Target, a YunG family protein from Paenibacillus: MNTRSFTGTLYDHITAVLLESWSLQTSSKWKADNPALGQCGVTALVVQDHLGGDILKTMTERGWHYYNRINNDVYDFTATQFAGDIEYLHVLSSRADAFSDTNQEQYEALSCKMAELLNGQK

Starting nanobody, numbered sequentially along the chain: QVQLVESGGGLVQAGGSLRLSCAASGFTVSSYSMAWYRQAPGKEREWVAAISRGSGSTKYADSVKGRFTISRDNAKNTVYLQMNSLKPEDTAVYYCYVGSRSGYWGQGTQVTVSA

Predicted complex (target, then binder):
């Protein structure tokens, strides 16, 4: 995996917020023991809303997998959905492309919950 | 030691064809997803085509769909890019890329398409 070190406080903070935000309302595949499952497109979109940067994609056996590049660092916040390592091709994607992996209802659910937690974190 | 060596580039007239080769060493090409990228002078490197590990599923950038074909020959440990119906805008250095842990690039091969 050629993601940069996940040692930054940004990664840890956003990961904690995402873990609290992911639900059956953000992916029909959500499980308590794999909360990132099915969340990659919706997560890439909402992370971009808050942190900017690019949406990237790579091939997996199940199709395209979406993740983020922020200030030239690569972040895969949903990597834990996979049992093992995946290969990162860093193909440039778009919001429209990532949106094909989710729907408006799921996107609004994650967006709303993320905004609530990030704005109320005091 | 992972190495990727591209070959098969050259000068060709518009409408012509070329086949690029990426000879790999230090790993088995069927075990990793691989891609072709290209970079025109003064432009950012852009993705062209990809082939998945295992099954060999393929994907293409819109600008090359129907004209380019990525494939691999596991016996030769080599990935290919067949380029047909070439256009001047395909002029670039073409790079092979393997998406293993740290990612590895070849040194590239020049393709020049004249009008």
């Amino acid at each position: 995996m050629n993601t940069r070190s996940f040692t930054g406080t940004l990664y840890d903070h956003i990961t904690a917020v995402l873990l609290e935000s992911w639900s059956l309302q953000t992916s029909s595949k959500w499980k308590a023991d794999n909360p990132a499952l099915g969340q990659c497109g919706v997560t890439a979109l909402v992370v971009q809303d808050h942190l900017g940067g690019d949406i990237l994609k790579t091939m997996t056996e199940r199709g395209w997998h979406y993740y983020n590049r922020i200030n030239n660092d690569v972040y895969d916040f949903t990597a834990t959905q996979f049992a093992g390592d995946i290969e990162y091709l860093h193909v440039l994607s778009s919001r429209a492309d990532a949106f094909s992996d989710t729907n408006q209802e799921q996107y609004e659910a994650l967006s709303c919950k993320m905004a609530e937690l990030l704005n109320g974190q005091k | 030691q992972v190495q990727l060596v591209e070959s098969g580039g050259g000068l060709v007239q518009a409408g012509g064809s070329l086949r690029l080769s990426c000879a790999a060493s230090g790993f088995t090409v069927s075990s990793y997803s691989m891609a072709w990228y290209r970079q025109a002078p003064g432009k950012e490197r852009e993705w062209v085509a990809a082939i998945s590990r295992g099954s060999g599923s393929t994907k293409y950038a819109d600008s090359v769909k129907g004209r380019f074909t990525i494939s691999r020959d596991n016996a030769k440990n080599t990935v290919y890019l067949q380029m047909n119906s070439l256009k001047p805008e395909d002029t670039a250095v073409y790079y092979c890329y393997v998406g293993s842990r740290s990612g590895y690039w070849g040194q590239g091969t020049q393709v020049t398409v004249s009008a």

All structures and binding effects described here come from computation rather than experiment.

## Variant 1

S33E, R53H and Y97F together score far below the starting design. Originally, binder S33 (CDR1) and Y97 (CDR3) rest against target L89, while R53 (CDR2) forms a salt bridge with target E87. The variant has no reliable pose. Adding an acid near E87 while removing a positive charge may be costly, but the changes cannot be judged separately.

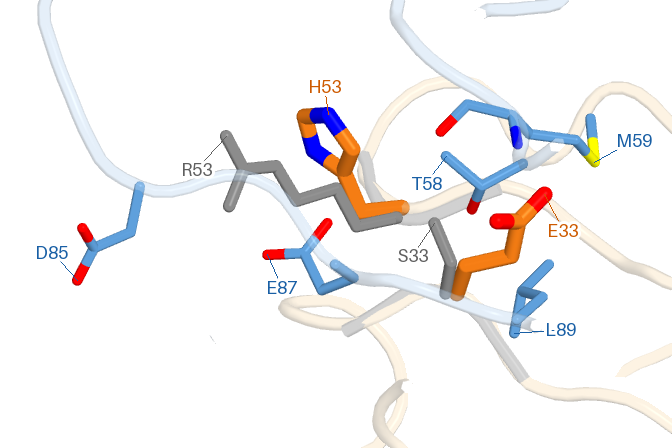
S33E and R53H overlaid on the earlier pose near target E87 and L89, with old side chains gray, new ones orange and target residues blue. These views use one predicted model apiece and draw its polar contacts as dashes; the text counts only contacts that most of the models share.

## Variant 2

With S100P, R101K and S102G in CDR3, the modelled interaction gets weaker. Position 100 only grazes target E87 before and after, and the other two make no stable contact. Binder Y97 even gains a hydrogen bond to the target Y88 backbone, so the contacts do not explain the decline.

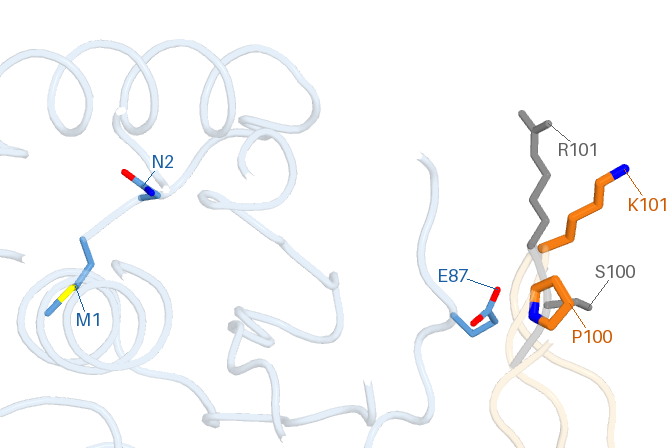
S100P and R101K with target M1, N2 and E87.

## Variant 3

Y32K with S33T in CDR1 is predicted to be neutral. T33 keeps the contact with target L89 and adds hydrogen bonds to E87, but K32 largely gives up the tyrosine's packing there. Binder Y97 gains a hydrogen bond to the target Y88 backbone, while framework Y37 loses one to the H90 backbone. These effects may cancel, and the starting design remains the incumbent.

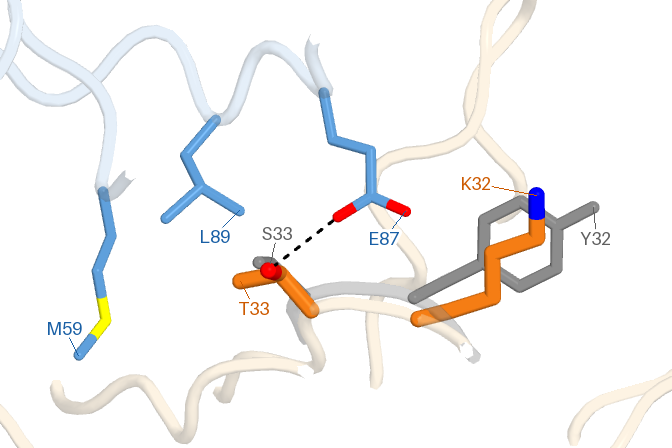
S33T and Y32K with target M59, E87 and L89.

## Variant 4

K59F plus R101F is predicted to be strongly deleterious, leaving no dependable pose. In the incumbent, CDR2 residue K59 lies against target M59 and W64, whereas R101 has no lasting partner. A rigid ring may fit poorly in the lysine's place, though either change could be responsible.

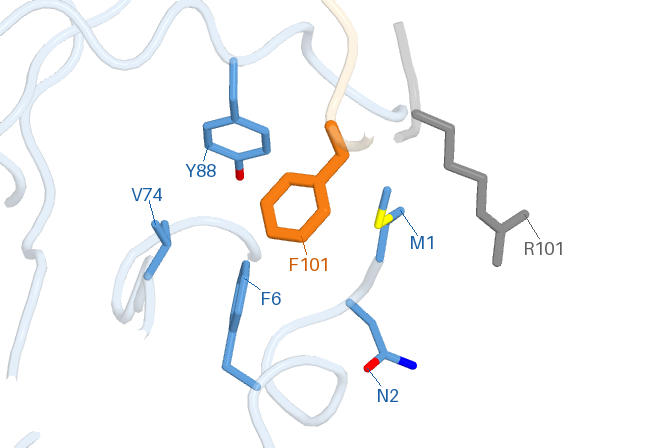
R101F with target F6, V74 and Y88.

## Variant 5

R53Y with Y97N makes a much poorer predicted binder, which cannot be placed with confidence. Tyrosine cannot reproduce the arginine's salt bridge with target E87, and asparagine offers L89 little hydrophobic surface. Both losses plausibly matter.

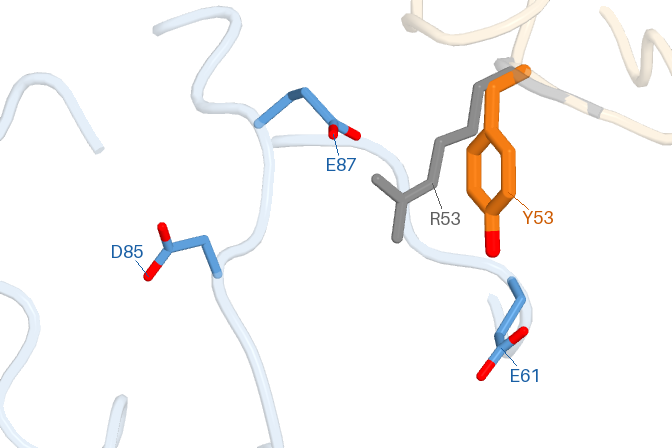
R53Y overlaid on the earlier pose near target E61, D85 and E87.

## Variant 6

S57W and G99L score far below the incumbent and yield no convincing pose. Binder S57 in CDR2 only brushes target M59, but G99 in CDR3 makes a backbone-to-backbone hydrogen bond with target Y88. Such close approach may leave little room for leucine, although the bulky tryptophan could also interfere.

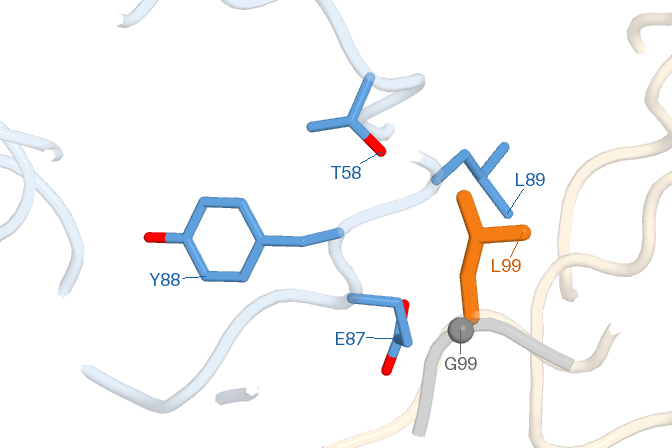
G99L overlaid on the earlier pose near target E87, Y88 and L89.

## Variant 7

Y32Q, R53K and S102P are together predicted to be beneficial. K53 preserves the packing and salt bridge with target E87, Q32 touches that residue less than tyrosine did, and P102 has no steady contact. Binder R101 now packs against target Y88, perhaps because proline constrains CDR3. No single change can take the credit, and all three enter the new incumbent.

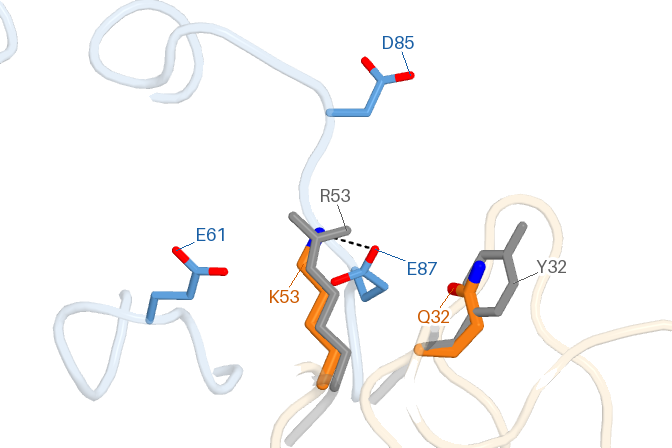
R53K and Y32Q with target E61, D85 and E87.

## Variant 8

K59W alone is predicted to be very harmful. Where the lysine lay against target M59 and W64, tryptophan gives no trustworthy pose. Its broad ring may be too bulky, and the positive charge is also gone.

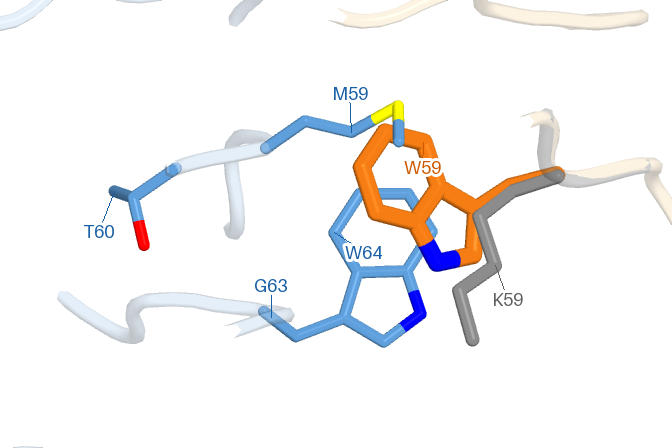
K59W overlaid on the earlier pose near target M59 and W64.

## Variant 9

K59V scores below the incumbent. Valine still contacts target M59 and W64, so the partners alone do not explain the drop. A short, branched, neutral side chain may be an incomplete substitute for long, charged lysine.

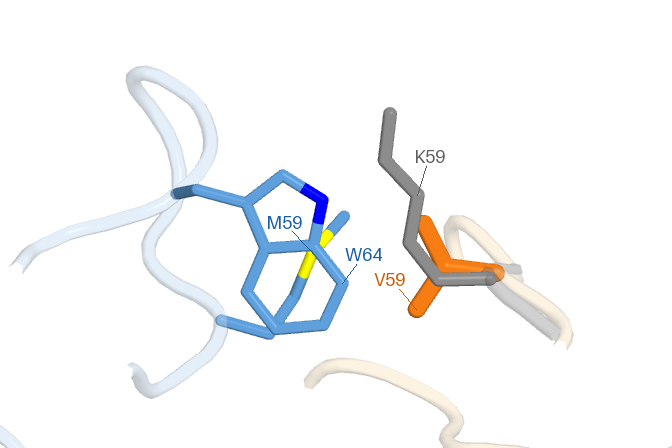
K59V with target M59 and W64.

## Variant 10

After Y97V and G99F, the modelled interaction gets much weaker, and the pose becomes uncertain. These changes shrink the side chain resting on target L89 and add a ring where the binder backbone meets target Y88. Lost packing, crowding or both could be the cause.

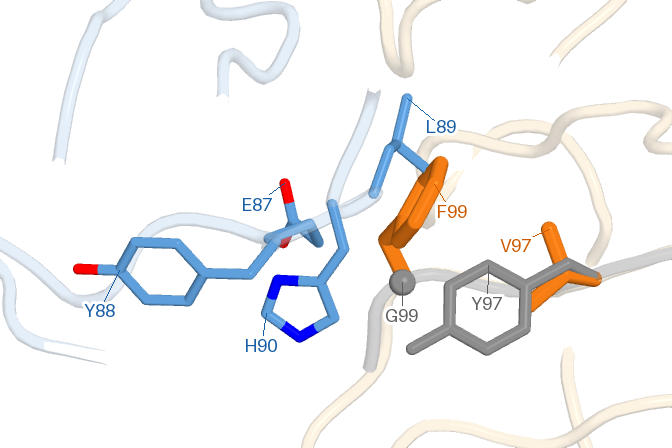
G99F and Y97V overlaid on the earlier pose near target Y88, L89 and H90.

## Variant 11

S52M in CDR2 is predicted to be harmless but no improvement. Serine contacts target M59, and methionine extends this to T60 and E61. Binder Q32 also gains packing on target E87, and S33 gains hydrogen bonds to it. More contacts need not mean a better design, and the incumbent stays.

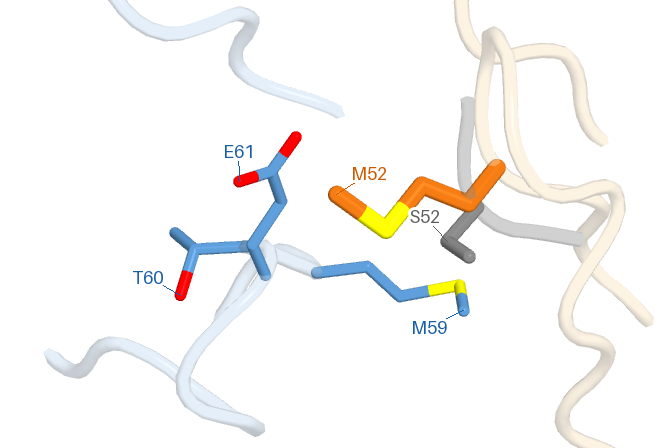
S52M with target M59, T60 and E61.

## Variant 12

S33V, I51L and Y97F give a far poorer predicted binder with no credible pose. Binder I51 in CDR2 had only skimmed target M59, while S33 and Y97 both lay against L89. Each of those two loses a hydroxyl, which may matter beside the target's polar groups. Y97F also appears in variant 1, but is not isolated in either.

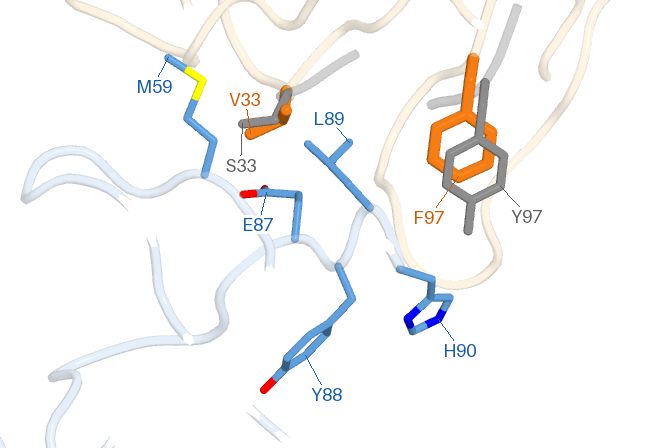
S33V and Y97F with target E87, Y88 and L89.

## Variant 13

S33E by itself is predicted to be strongly deleterious. Serine fits against target L89, whereas glutamate produces no reliable pose. The longer, negative side chain probably crowds this spot or repels nearby target E87. This change could by itself account for the outcome of variant 1.

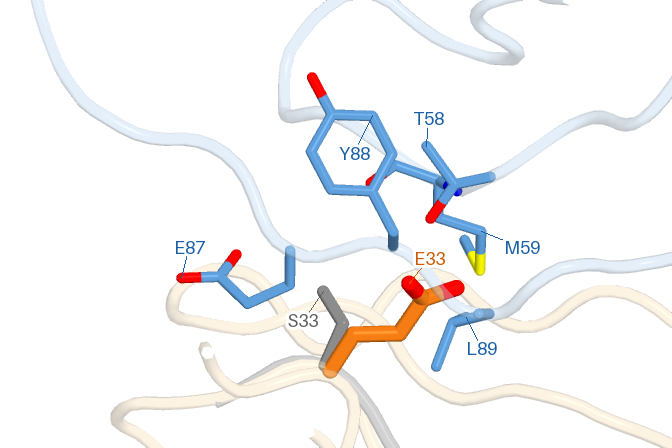
S33E overlaid on the earlier pose near target M59, E87 and L89.

## Variant 14

S31T with S52L scores above the incumbent, and both are carried forward. In CDR1, T31 barely reaches target E87, like the serine before it. L52 extends the contact with target M59 to T60 and E61. At target E87, binder Q32 gains packing and S33 a hydrogen bond through its backbone, while K53 loses its salt bridge.

Methionine at 52 reached the same residues without benefit, so either leucine's more compact shape or the threonine may make the difference.

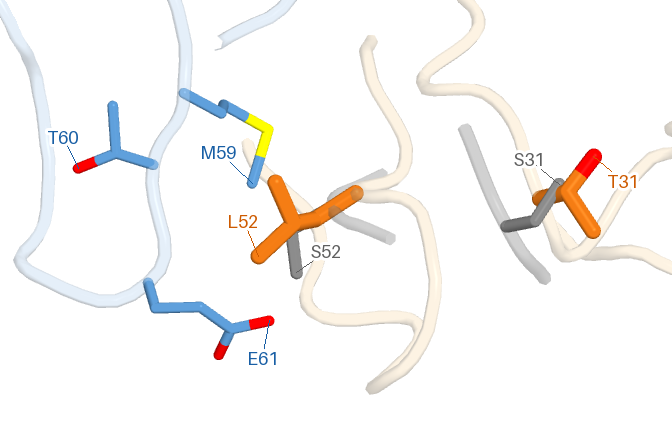
S52L and S31T with target M59, T60 and E61.

## Variant 15

With K59L, the modelled interaction gets far weaker. No dependable pose remains in place of the lysine's packing on target M59 and W64. Aromatic and aliphatic replacements have both scored lower, suggesting that lysine's flexibility or charge matters more than added hydrophobicity.

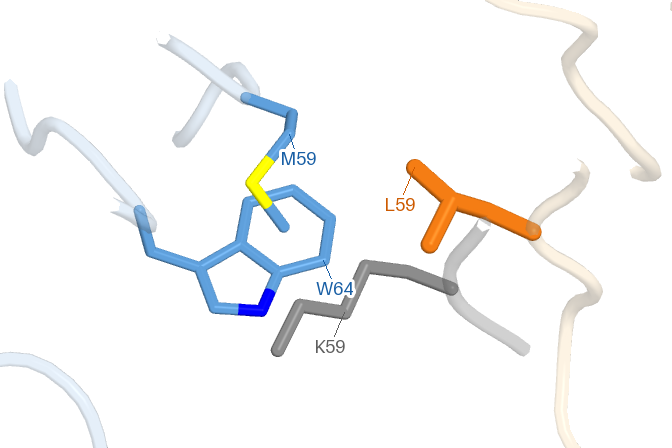
K59L with target M59 and W64.

## Variant 16

Q32R is predicted to be helpful and joins the incumbent. Arginine keeps the packing on target E87 and adds a salt bridge, which that residue no longer had with binder K53. Lysine at 32 made no such bridge in variant 3, so arginine's reach or the changed surroundings may matter.

CDR3 contacts shift too. S100 now packs on target E87 and makes a backbone hydrogen bond with Y88. R101 gains target F6 but loses its packing and salt bridge with D85 and a hydrogen bond to the I86 backbone.

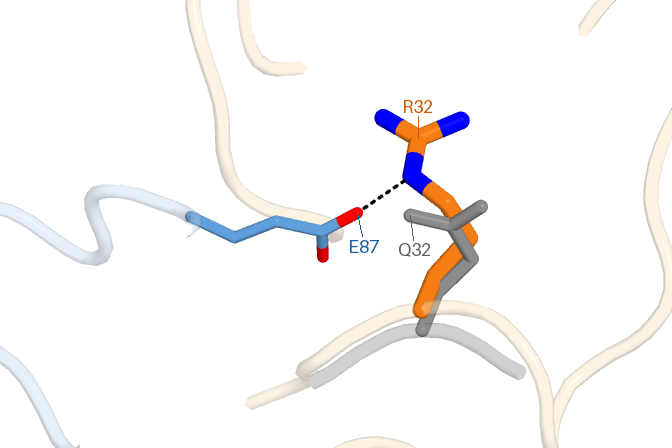
Q32R with target E87.

## The resulting design

The best design combines S31T, Q32R (originally tyrosine), S52L, R53K and S102P. It is a far better predicted binder than the start, with a confidently modelled interface.

Final sequence: QVQLVESGGGLVQAGGSLRLSCAASGFTVSTRSMAWYRQAPGKEREWVAAILKGSGSTKYADSVKGRFTISRDNAKNTVYLQMNSLKPEDTAVYYCYVGSRPGYWGQGTQVTVSA

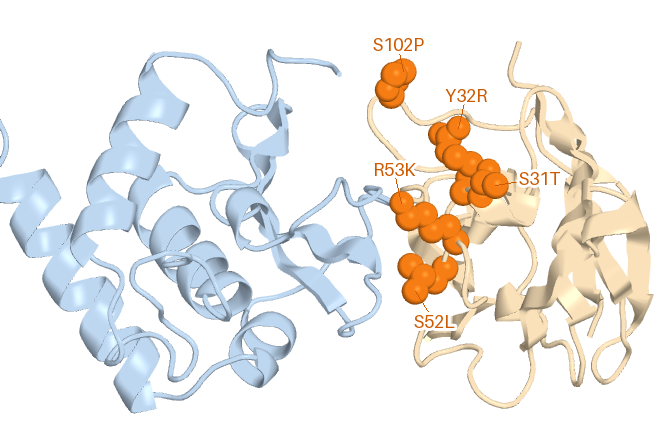
The final complex, with the target pale blue, the binder pale orange and side chains that differ from the start as orange spheres.

## What this target wants

The predictions favor a binder that follows the target loop from E87 to V91. Target E87 suits positive neighbors, with R32 supplying the salt bridge and K53 packing alongside. Target L89 is covered by a small polar residue at binder position 33 and tyrosine at 97. Binder Y37 and S100 hydrogen-bond to the loop's backbone, and R101 rests on target F6 and Y88.

Around target M59 and W64, the predictions favor keeping binder W47, A50 and especially K59, with leucine at 52 reaching T60 and E61.

The clearest changes to avoid are glutamate at 33 and hydrophobic replacements for K59. Replacing Y97, enlarging G99 or removing the charge at 53 also looks unfavorable, although these were tried only alongside other changes.